# A minibinder for a DUF4142 domain-containing protein from Spirosoma validum

Target sequence: MTVSLFSQSDTTQFNSFSQYLMLEVAKEGMMQLEVSKVALQKATNPEVRELAQAEVEEQTGLLAKLKEIADAKGITLPASPDPETQAMVTKLQGMSGGSLDKMYVSESGVKGHEKLDKVMSTVESTASDASLKGVARAAHPLVKTHLTVAKQIVNKL

Starting binder, 78 residues: EEERRERARRALRRLRRRVRRFVRRYRRRGGDDDDEDEFYYELALFFYEWRRAARKSRGDGRFSFDDYEEFIDIVNEV

Predicted complex (target, then binder):
């Protein structure tokens, strides 16, 4: 964190910070969704497939809820995955078998959910918008659930 | 078809009670790091059962964010 999240001289940026947090949640959700679609299509390990299926269903619903909030506030959410997500999708599409399973679970399952855990905590503690905080409170237990499951799957792979 | 949905609805009612009992037990103990990891792992198992039952109870095979929110409301109400 090279830039202060809160500038004392820039109190009007507080609404901008809430918008930034909403966009971060949407970006991470879209990454999890698109990466999990590939894993659901290609993974053969039953536990990996079960995790990927849960992620596709959950992130689809989360993004729809975020769109409701964004529409009510006049905020435009990204319509498509960012370049980092597209690169990860392409990488996984070129993989198969155990290599795909391991990459998906370690990158999306563990690292991705560690990032989501921090994002949800930040939204819960600092967002001014009650609807956005509500989404984070609802999603955060599942993020922790999937992180725990992903760590166990990685240990077995 | 309607009989299968009714069985799924009964399964969901049982799951609601089981999840509430599980969450209450965990909160009464007070957690440490090992207890928290075990809690979320067991919660994931309940959630997988919830997804299956919810899809069967709807009849269209779909799982929606409303089904997810219902599960989380139960977890948070305790």
């Amino acid at each position: 964190m090279t830039v202060s999240l809160f500038s004392q001289s820039d109190t009007t940026q507080f609404n901008s910070f809430s918008q930034y947090l909403m966009l971060e949640v949407a970006k991470e959700g879209m990454m999890q969704l698109e990466v999990s679609k590939v894993a659901l299509q290609k993974a053969t390990n039953p536990e990996v497939r079960e995790l990927a299926q849960a992620e596709v269903e959950e992130q689809t619903g989360l993004l729809a809820k975020l769109k409701e909030i964004a529409d009510a506030k006049g905020i435009t959410l990204p319509a498509s995955p960012d370049p980092e997500t597209q690169a990860m999708v392409t990488k996984l599409q070129g993989m198969s078998g155990g290599s795909l399973d391991k990459m998906y679970v370690s990158e999306s399952g563990v690292k991705g959910h560690e990032k989501l855990d921090k994002v949800m905590s930040t939204v819960e503690s600092t967002a001014s918008d009650a609807s956005l905080k509500g989404v984070a409170r609802a999603a955060h237990p599942l993020v922790k659930t999937h992180l725990t499951v992903a760590k166990q799957i990685v240990n077995k792979l | 078809e309607e009989e299968r949905r009714e069985r799924a609805r009964r399964a969901l009612r049982r799951l609601r009670r089981r999840v509430r009992r599980f969450v209450r037990r965990y909160r009464r103990r007070g957690g440490d790091d090992d207890d928290e990891d075990e809690f979320y792992y067991e919660l994931a198992l309940f959630f997988y059962e919830w997804r299956r039952a919810a899809r069967k109870s709807r009849g269209d095979g779909r799982f929606s964010f409303d089904d997810y929110e219902e599960f989380i409301d139960i977890v948070n109400e305790v």

## The site

The site lay on helices of the target, a DUF4142 domain-containing protein. One side was acidic, with target Glu50, Glu57 and Glu58. Target Leu62, Val135, Ala138, Pro141 and Leu142 offered a nonpolar middle, bordered by target Lys65, Arg137 and Lys144, and the surface continued along target Thr145, Thr148, Val149 and Gln152. The binder met it with helix 2, helix 3 and the loop between them.

Every structure and outcome here came from computer prediction, and none was measured in an experiment. Each mutant was built on, and compared with, the best design up to that point, called the template. Target residues are labelled as such, and all others belong to the binder.

## Binder helices 2 and 3 against target Arg137 to Gln152

The first mutant, p.Asp34Glu + p.Arg55Tyr + p.Asn76Tyr, outperformed the starting design in silico by a wide margin. Asn76 in helix 3 had only grazed target Arg137, whereas Tyr76 hydrogen-bonded to its backbone and lay against it and target Pro141. In helix 2, Tyr55 replaced a salt bridge to target Glu57 with a hydrogen bond and packing. Position 34 had no stable contact either way. The added ring surface probably helped, although no replacement was isolated. All three entered the template.

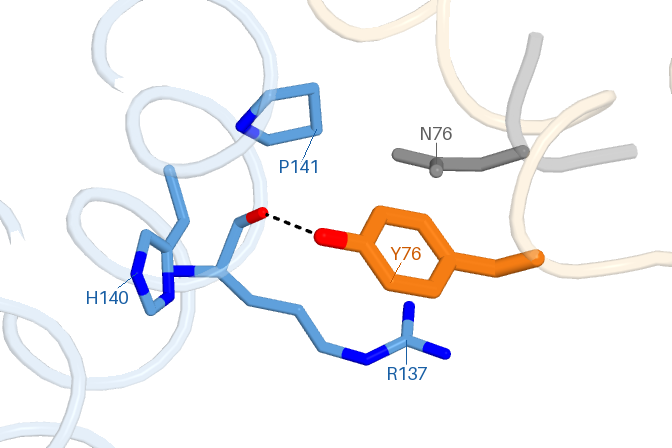
The p.Asn76Tyr replacement beside target Arg137, His140 and Pro141, with the old side chain gray, the new one orange and target residues blue. Throughout, dashed lines are the polar contacts of just the one model drawn; some don't hold up in repeat predictions, and the text doesn't count them.

The combination p.Tyr40Glu + p.Phe47Tyr + p.Phe65Trp was predicted to diminish binding sharply. Tyr40 in helix 2 had rested on target Lys144 and Thr145, but Glu40 hardly reached the surface. Phe65 in helix 3 had spanned target Leu62, Lys65, Val135 and Ala138, and of these Trp65 kept only target Leu62, suggesting a poor fit for the larger ring. Tyr47 gained a hydrogen bond to target Glu58 while leaving target Pro141. The template was retained.

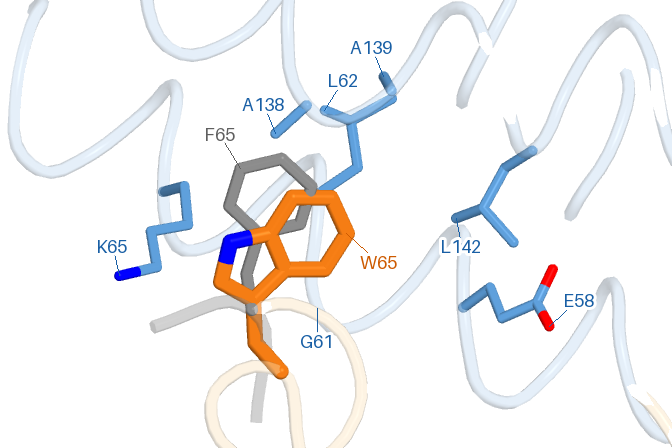
The p.Phe65Trp replacement among target Leu62, Lys65, Ala138 and Leu142.

With p.Tyr40Gln + p.Phe65Trp + p.Glu69Arg, the mutant was expected to be a much weaker binder. Gln40 merely brushed the surface that tyrosine had covered, and Trp65 sat on target Gly61 and Leu62, again away from target Val135 and Ala138. Arg69 lost the contact Glu69 had made with target Ala138. In both Trp65 mutants, neighbouring Asp66 also lost its salt bridge to target Lys65.

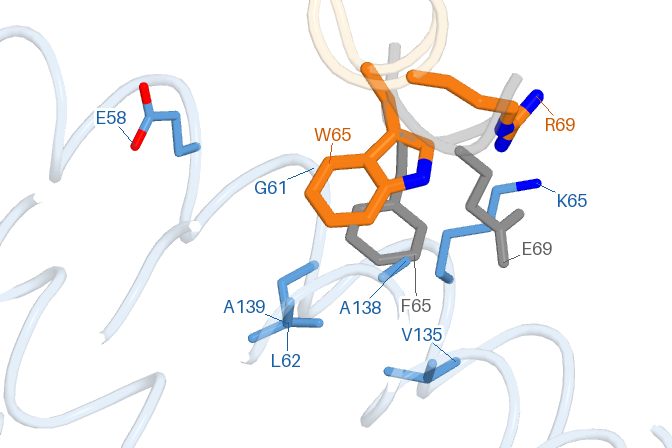
The p.Phe65Trp and p.Glu69Arg replacements near target Leu62, Lys65, Val135 and Ala138.

The pair p.Tyr40Leu + p.Tyr76His was predicted to destabilize the complex greatly. Leu40 still met target Lys144 and Thr145 and added target Thr148, so its contacts did not explain the loss. The shorter His76 stayed on target Arg137 but gave up the backbone hydrogen bond and target Pro141. Salt bridges from Glu36 to target Lys144 and from Asp66 to target Lys65 also disappeared.

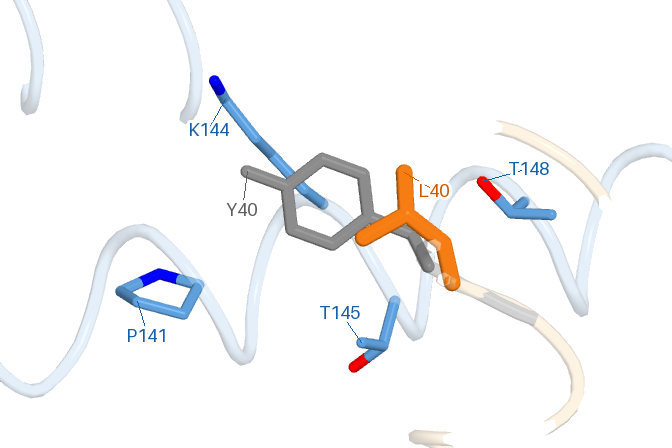
The p.Tyr40Leu replacement facing target Pro141, Lys144, Thr145 and Thr148.

The mutant p.Tyr68Asn + p.Glu69Arg underperformed the template in silico. Tyr68 in helix 3 had covered target Ala138 and Leu142 and hydrogen-bonded to the former's backbone, while Asn68 touched only target Leu142. This time Arg69 kept the contact with target Ala138. A small amide was plausibly a poor cover for this nonpolar patch, though the charge reversal next door could also have contributed.

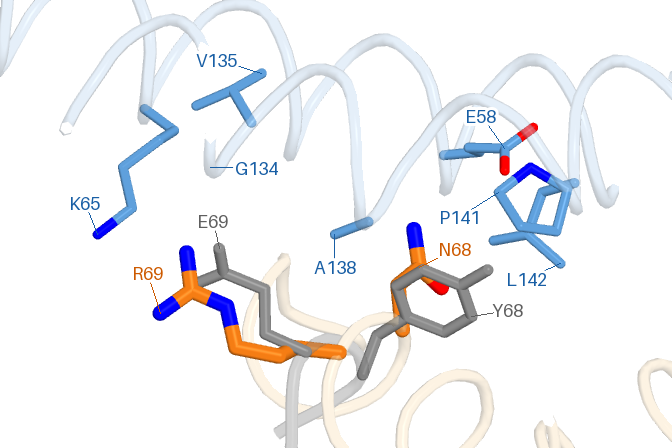
The p.Tyr68Asn and p.Glu69Arg replacements near target Glu58, Ala138 and Leu142.

For p.Tyr41Asp + p.Tyr76Asp, the prediction was a far weaker binder. Tyr41 in helix 2 had lain on target Thr148 and Gln152, and Tyr76 on target Arg137 and Pro141. The mutant could not be placed reliably on the target, so its contacts were unknown. Short carboxylates presumably could not replace the broad faces of these rings.

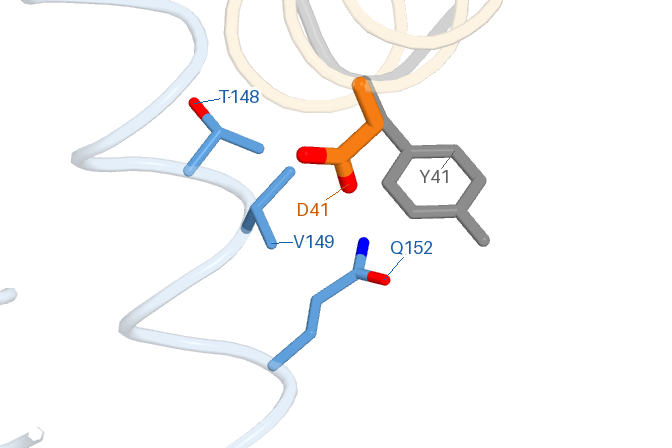
The p.Tyr41Asp replacement, superimposed on the template's pose, beside target Thr148, Val149 and Gln152.

A large predicted drop in binding came with p.Ala44Lys + p.Phe65Ile. This mutant also lacked a dependable binding position. Ala44 in helix 2 had sat against target Thr145, where a long charged side chain may have found no room. Branched Ile65 may have been unable to span target Leu62, Lys65, Val135 and Ala138 as phenylalanine had. The template stayed unchanged.

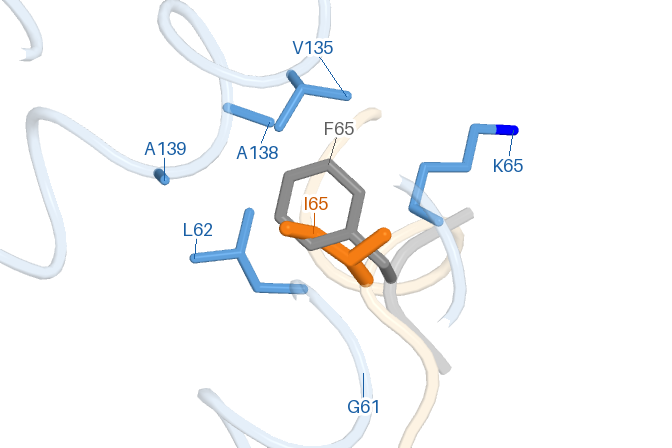
The p.Phe65Ile replacement among target Leu62, Lys65, Val135 and Ala138.

## Around target Glu58 and Leu142

The replacements p.Arg52Lys + p.Tyr68Met were predicted to stabilize the complex. Met68 gave up tyrosine's packing and hydrogen bond at target Ala138, kept target Leu142 and reached target Glu58. Phe71 gained contact with target Leu142 and Tyr41 with target Val149, while Phe47 shifted from target Pro141 and Thr145 toward target Glu58. Glu36 lost its salt bridge.

Position 52 made no lasting contact before or after, so methionine was the likelier cause, perhaps because its flexible nonpolar chain let nearby rings settle. This mutant became the template.

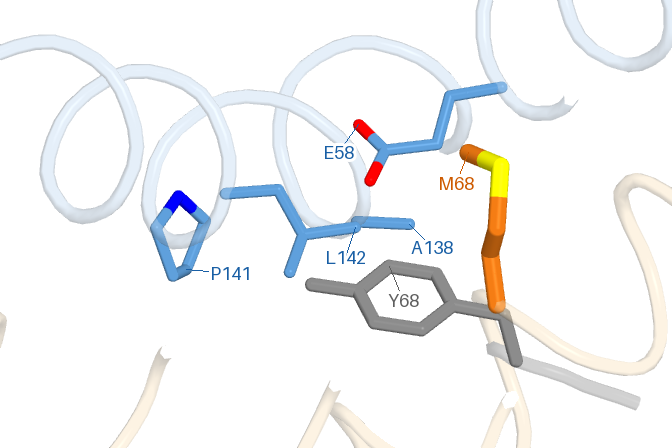
The p.Tyr68Met replacement near target Glu58, Ala138, Pro141 and Leu142.

The mutant p.Tyr41Ile + p.Phe47Met + p.Phe65Arg underperformed severely in silico. No trustworthy complex emerged. It had removed rings from target Val149 and Gln152 (Tyr41), target Glu58 and Leu142 (Phe47), and target Lys65, Val135 and Ala138 (Phe65). Arginine seemed especially ill suited to a nonpolar patch beside a lysine, but the three effects could not be separated.

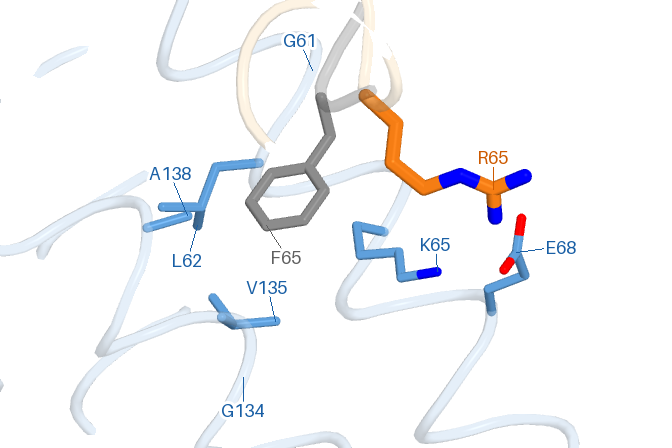
The p.Phe65Arg replacement, overlaid on the template's pose, near target Leu62, Lys65, Val135 and Ala138.

Predicted binding was essentially unchanged by p.Phe47Leu + p.Gly59Glu. Leu47 in helix 2 held on to target Leu142 but not target Glu58, which Arg51 now packed against. Phe71 slipped off target Leu142, and loop position 59 stayed clear of the target. An aliphatic side chain apparently sufficed at position 47, but neither replacement was carried forward.

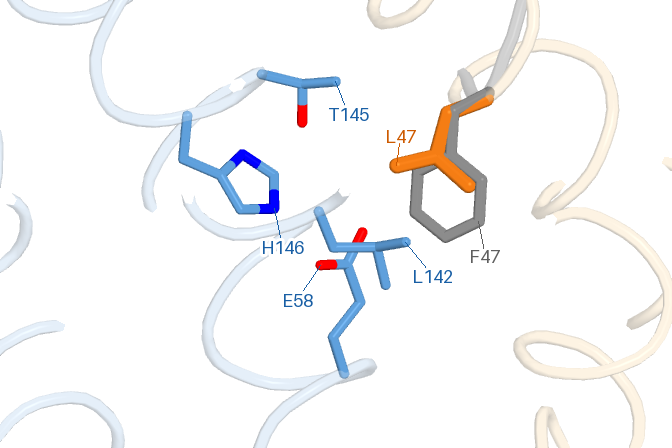
The p.Phe47Leu replacement beside target Glu58, Leu142, Thr145 and His146.

The mutant p.Tyr48Lys + p.Met68Lys was expected to be a weaker binder than the template. Lys48 in helix 2 kept tyrosine's packing on target Glu50 and added a salt bridge to it. Lys68 remained on target Leu142 but left target Glu58, and Phe71 lost target Leu142. The cost of holding a charge against a nonpolar residue may have outweighed the new ion pair.

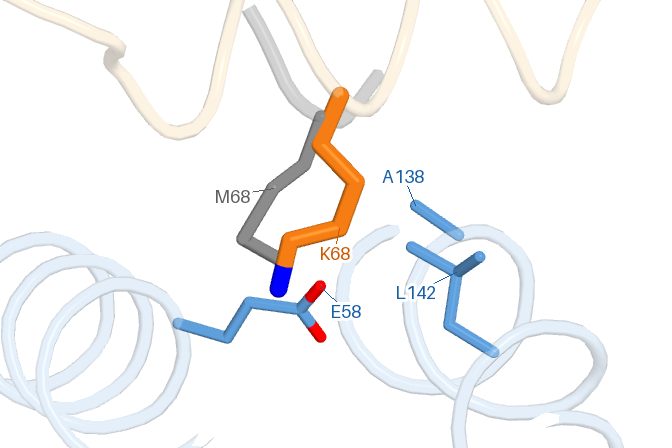
The p.Met68Lys replacement near target Glu58, Ala138 and Leu142.

## Helix 2 along target Pro141 to Gln152

The pair p.Tyr40Ile + p.Tyr48Leu was predicted to diminish binding substantially. Ile40 touched target Lys144 and Thr145 but missed target Pro141, which Tyr40 covered in this template, and adjacent Tyr41 lost target Val149. Leu48 met target Glu50 as tyrosine had. The contact losses thus pointed toward position 40, where a compact branched side chain offered less surface than a ring.

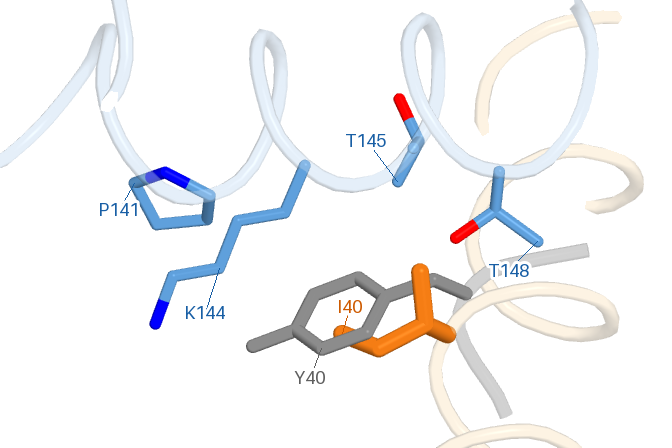
The p.Tyr40Ile replacement facing target Pro141, Lys144, Thr145 and Thr148.

In silico, p.Asp37Leu + p.Tyr40Val underperformed the template heavily. Position 37 only skimmed target Thr148 with either side chain. Val40, like isoleucine, kept target Lys144 and Thr145 and fell short of target Pro141. Beta-branched residues also tend to be less comfortable in helices, which may have added to the cost.

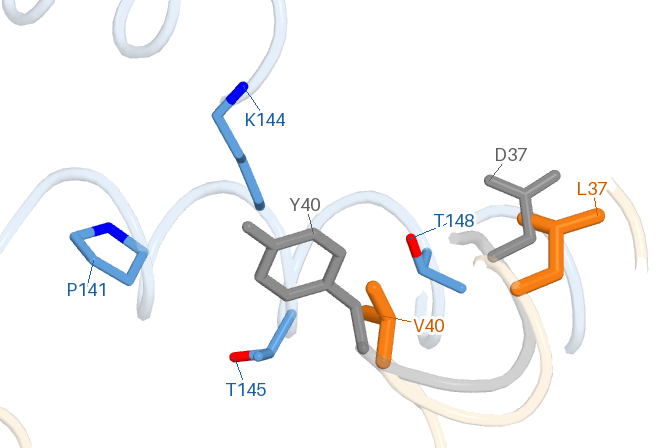
The p.Tyr40Val and p.Asp37Leu replacements beside target Pro141, Lys144, Thr145 and Thr148.

The combination p.Tyr40Asn + p.Ala44Val + p.Tyr48Phe was predicted to destabilize the complex severely. Its placement was too uncertain to read contacts from. Asn40 removed the ring from target Pro141, Lys144 and Thr145, and Val44 added bulk where alanine already touched target Thr145. Either seemed more disruptive than losing the hydroxyl of Tyr48, which had packed on target Glu50.

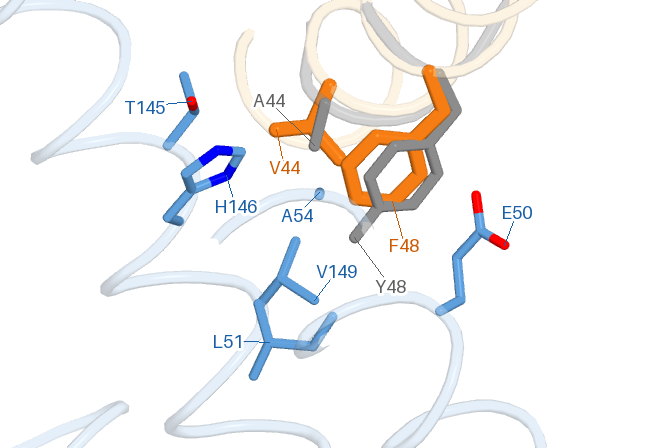
The p.Tyr48Phe and p.Ala44Val replacements near target Glu50, Ala54, Thr145 and Val149.

A much weaker binder was also expected from p.Asp37Leu + p.Phe71Ser. Leu37 found target Gln152, but Ser71 in helix 3 lost the hold that phenylalanine had on target Leu142. Tyr40 moved from target Pro141 toward target Thr148, and Phe47 from target Glu58 toward target Thr145. These shifts suggested that Phe71 had helped position helix 2, although Leu37 could not be excluded as a cause.

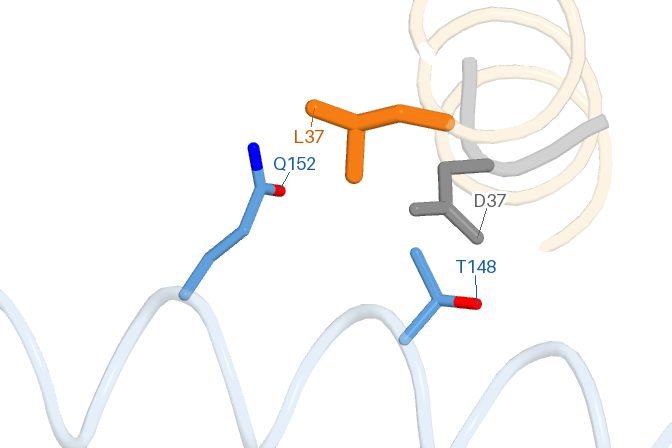
The p.Asp37Leu replacement beside target Thr148 and Gln152.

## The flanks at target Glu50, Glu57 and Arg137

The mutant p.Arg51Tyr + p.Phe71Trp underperformed by a large margin in silico. It yielded no credible docked arrangement. Arg51 in helix 2 had formed salt bridges with target Glu50 and Glu57 while lying across target Ala54, and neutral tyrosine could not supply that charge pairing. Trp71 may also have been too bulky for the space phenylalanine filled at target Leu142.

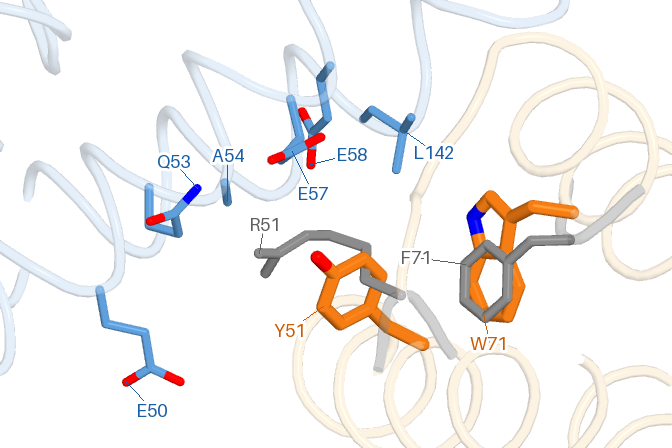
The p.Arg51Tyr and p.Phe71Trp replacements with target Glu50, Ala54, Glu57, Glu58 and Leu142.

Together, p.Tyr41His + p.Ile72Tyr were predicted to diminish binding greatly. His41 hydrogen-bonded to target Gln152 but lost target Val149. Ile72 in helix 3 had nestled among target Ala138, Pro141 and Leu142. Tyr72 kept only target Pro141 of these, instead packing on and hydrogen-bonding to target Arg137, and Phe71 also left target Leu142. The new hydrogen bonds apparently did not repay the lost nonpolar packing.

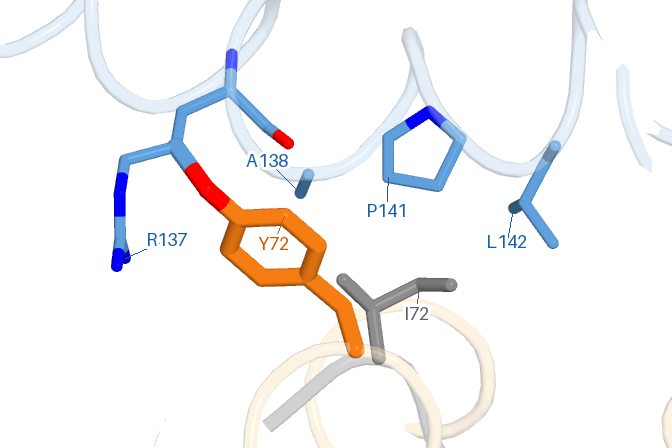
The p.Ile72Tyr replacement near target Arg137, Ala138, Pro141 and Leu142.

The mutant p.Tyr40Trp + p.Tyr76Met performed on a par with the template in silico. Trp40 preserved the contacts with target Pro141, Lys144 and Thr145 and extended to target Thr148. Met76 lost the backbone hydrogen bond to target Arg137 and scarcely touched that residue. A gain at one position may have offset a loss at the other, or both may have been neutral. Neither was kept.

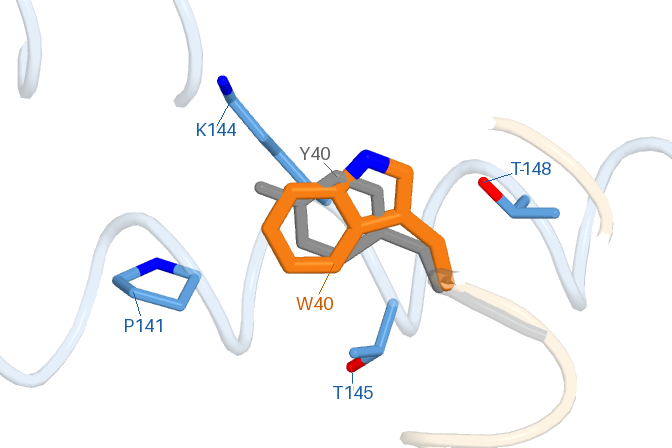
The p.Tyr40Trp replacement facing target Pro141, Lys144, Thr145 and Thr148.

The replacements p.Tyr48Asn + p.Tyr55Met were predicted to boost binding. Tyr55 no longer had a stable target contact in this template, whereas Met55 lay against target Glu57. Asn48 withdrew from packing on target Glu50 to light contact with it and target Ala54. Arg51 gained a salt bridge to target Glu58, and Phe63 in the loop packed there too. Removing the bulky rings may have let this end of helix 2 settle onto the acidic patch. Both replacements were kept.

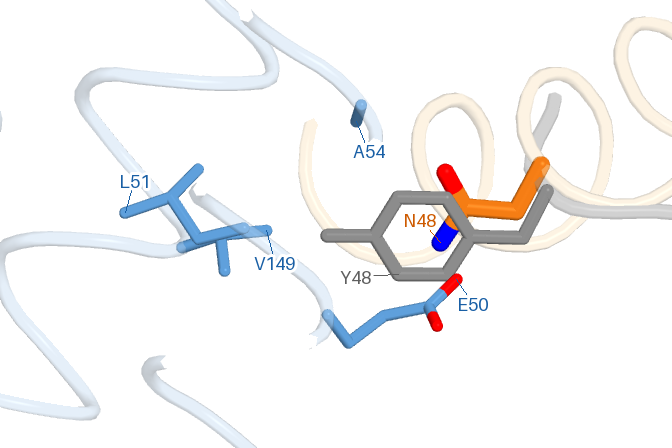
The p.Tyr48Asn replacement near target Glu50, Leu51, Ala54 and Val149.

## The whole interface

That mutant was the best overall. It carried p.Asp34Glu + p.Tyr48Asn + p.Arg52Lys + p.Arg55Met + p.Tyr68Met + p.Asn76Tyr, had a confidently modelled interface and far outperformed the starting design in silico.

Final binder: EEERRERARRALRRLRRRVRRFVRRYRRRGGDDEDEDEFYYELALFFNEWRKAAMKSRGDGRFSFDDMEEFIDIVYEV

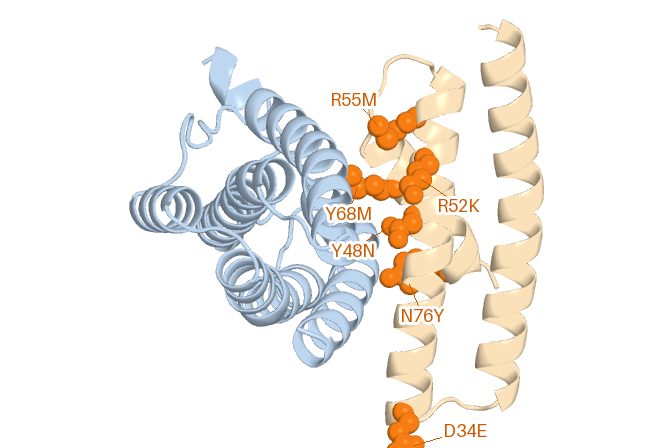
The whole final complex, with the target pale blue, the binder pale orange and side chains that differ from the start as orange spheres.

## What the target wanted

Since replacements always came in groups, these preferences were inferences. The predictions favored nonpolar cover over the middle of the site: Phe47, Met68, Phe71 and Ile72 around target Leu142, and Phe65 across target Leu62, Lys65, Val135 and Ala138. Leucine appeared tolerable at position 47. Mutants with asparagine or lysine at 68, serine or tryptophan at 71, tyrosine at 72, or any tested replacement at 65 all underperformed.

Along target Pro141 to Gln152, the predictions favored a large aromatic at position 40, tyrosine or possibly tryptophan, with Tyr41 beside it and a small Ala44 against target Thr145. At target Arg137 they favored Tyr76, with its packing and backbone hydrogen bond, although methionine was tolerated alongside Trp40.

On the acidic flank, they favored Arg51 pairing with target Glu50, Glu57 and Glu58, accompanied by a small Asn48 and a flexible Met55. Lys52 also paired with target Glu50 in the final model. The changes the predictions argued against were smaller side chains at positions 40 and 41, bulk at 44, charge on the nonpolar middle, and hydrogen bonds gained at the expense of packing there.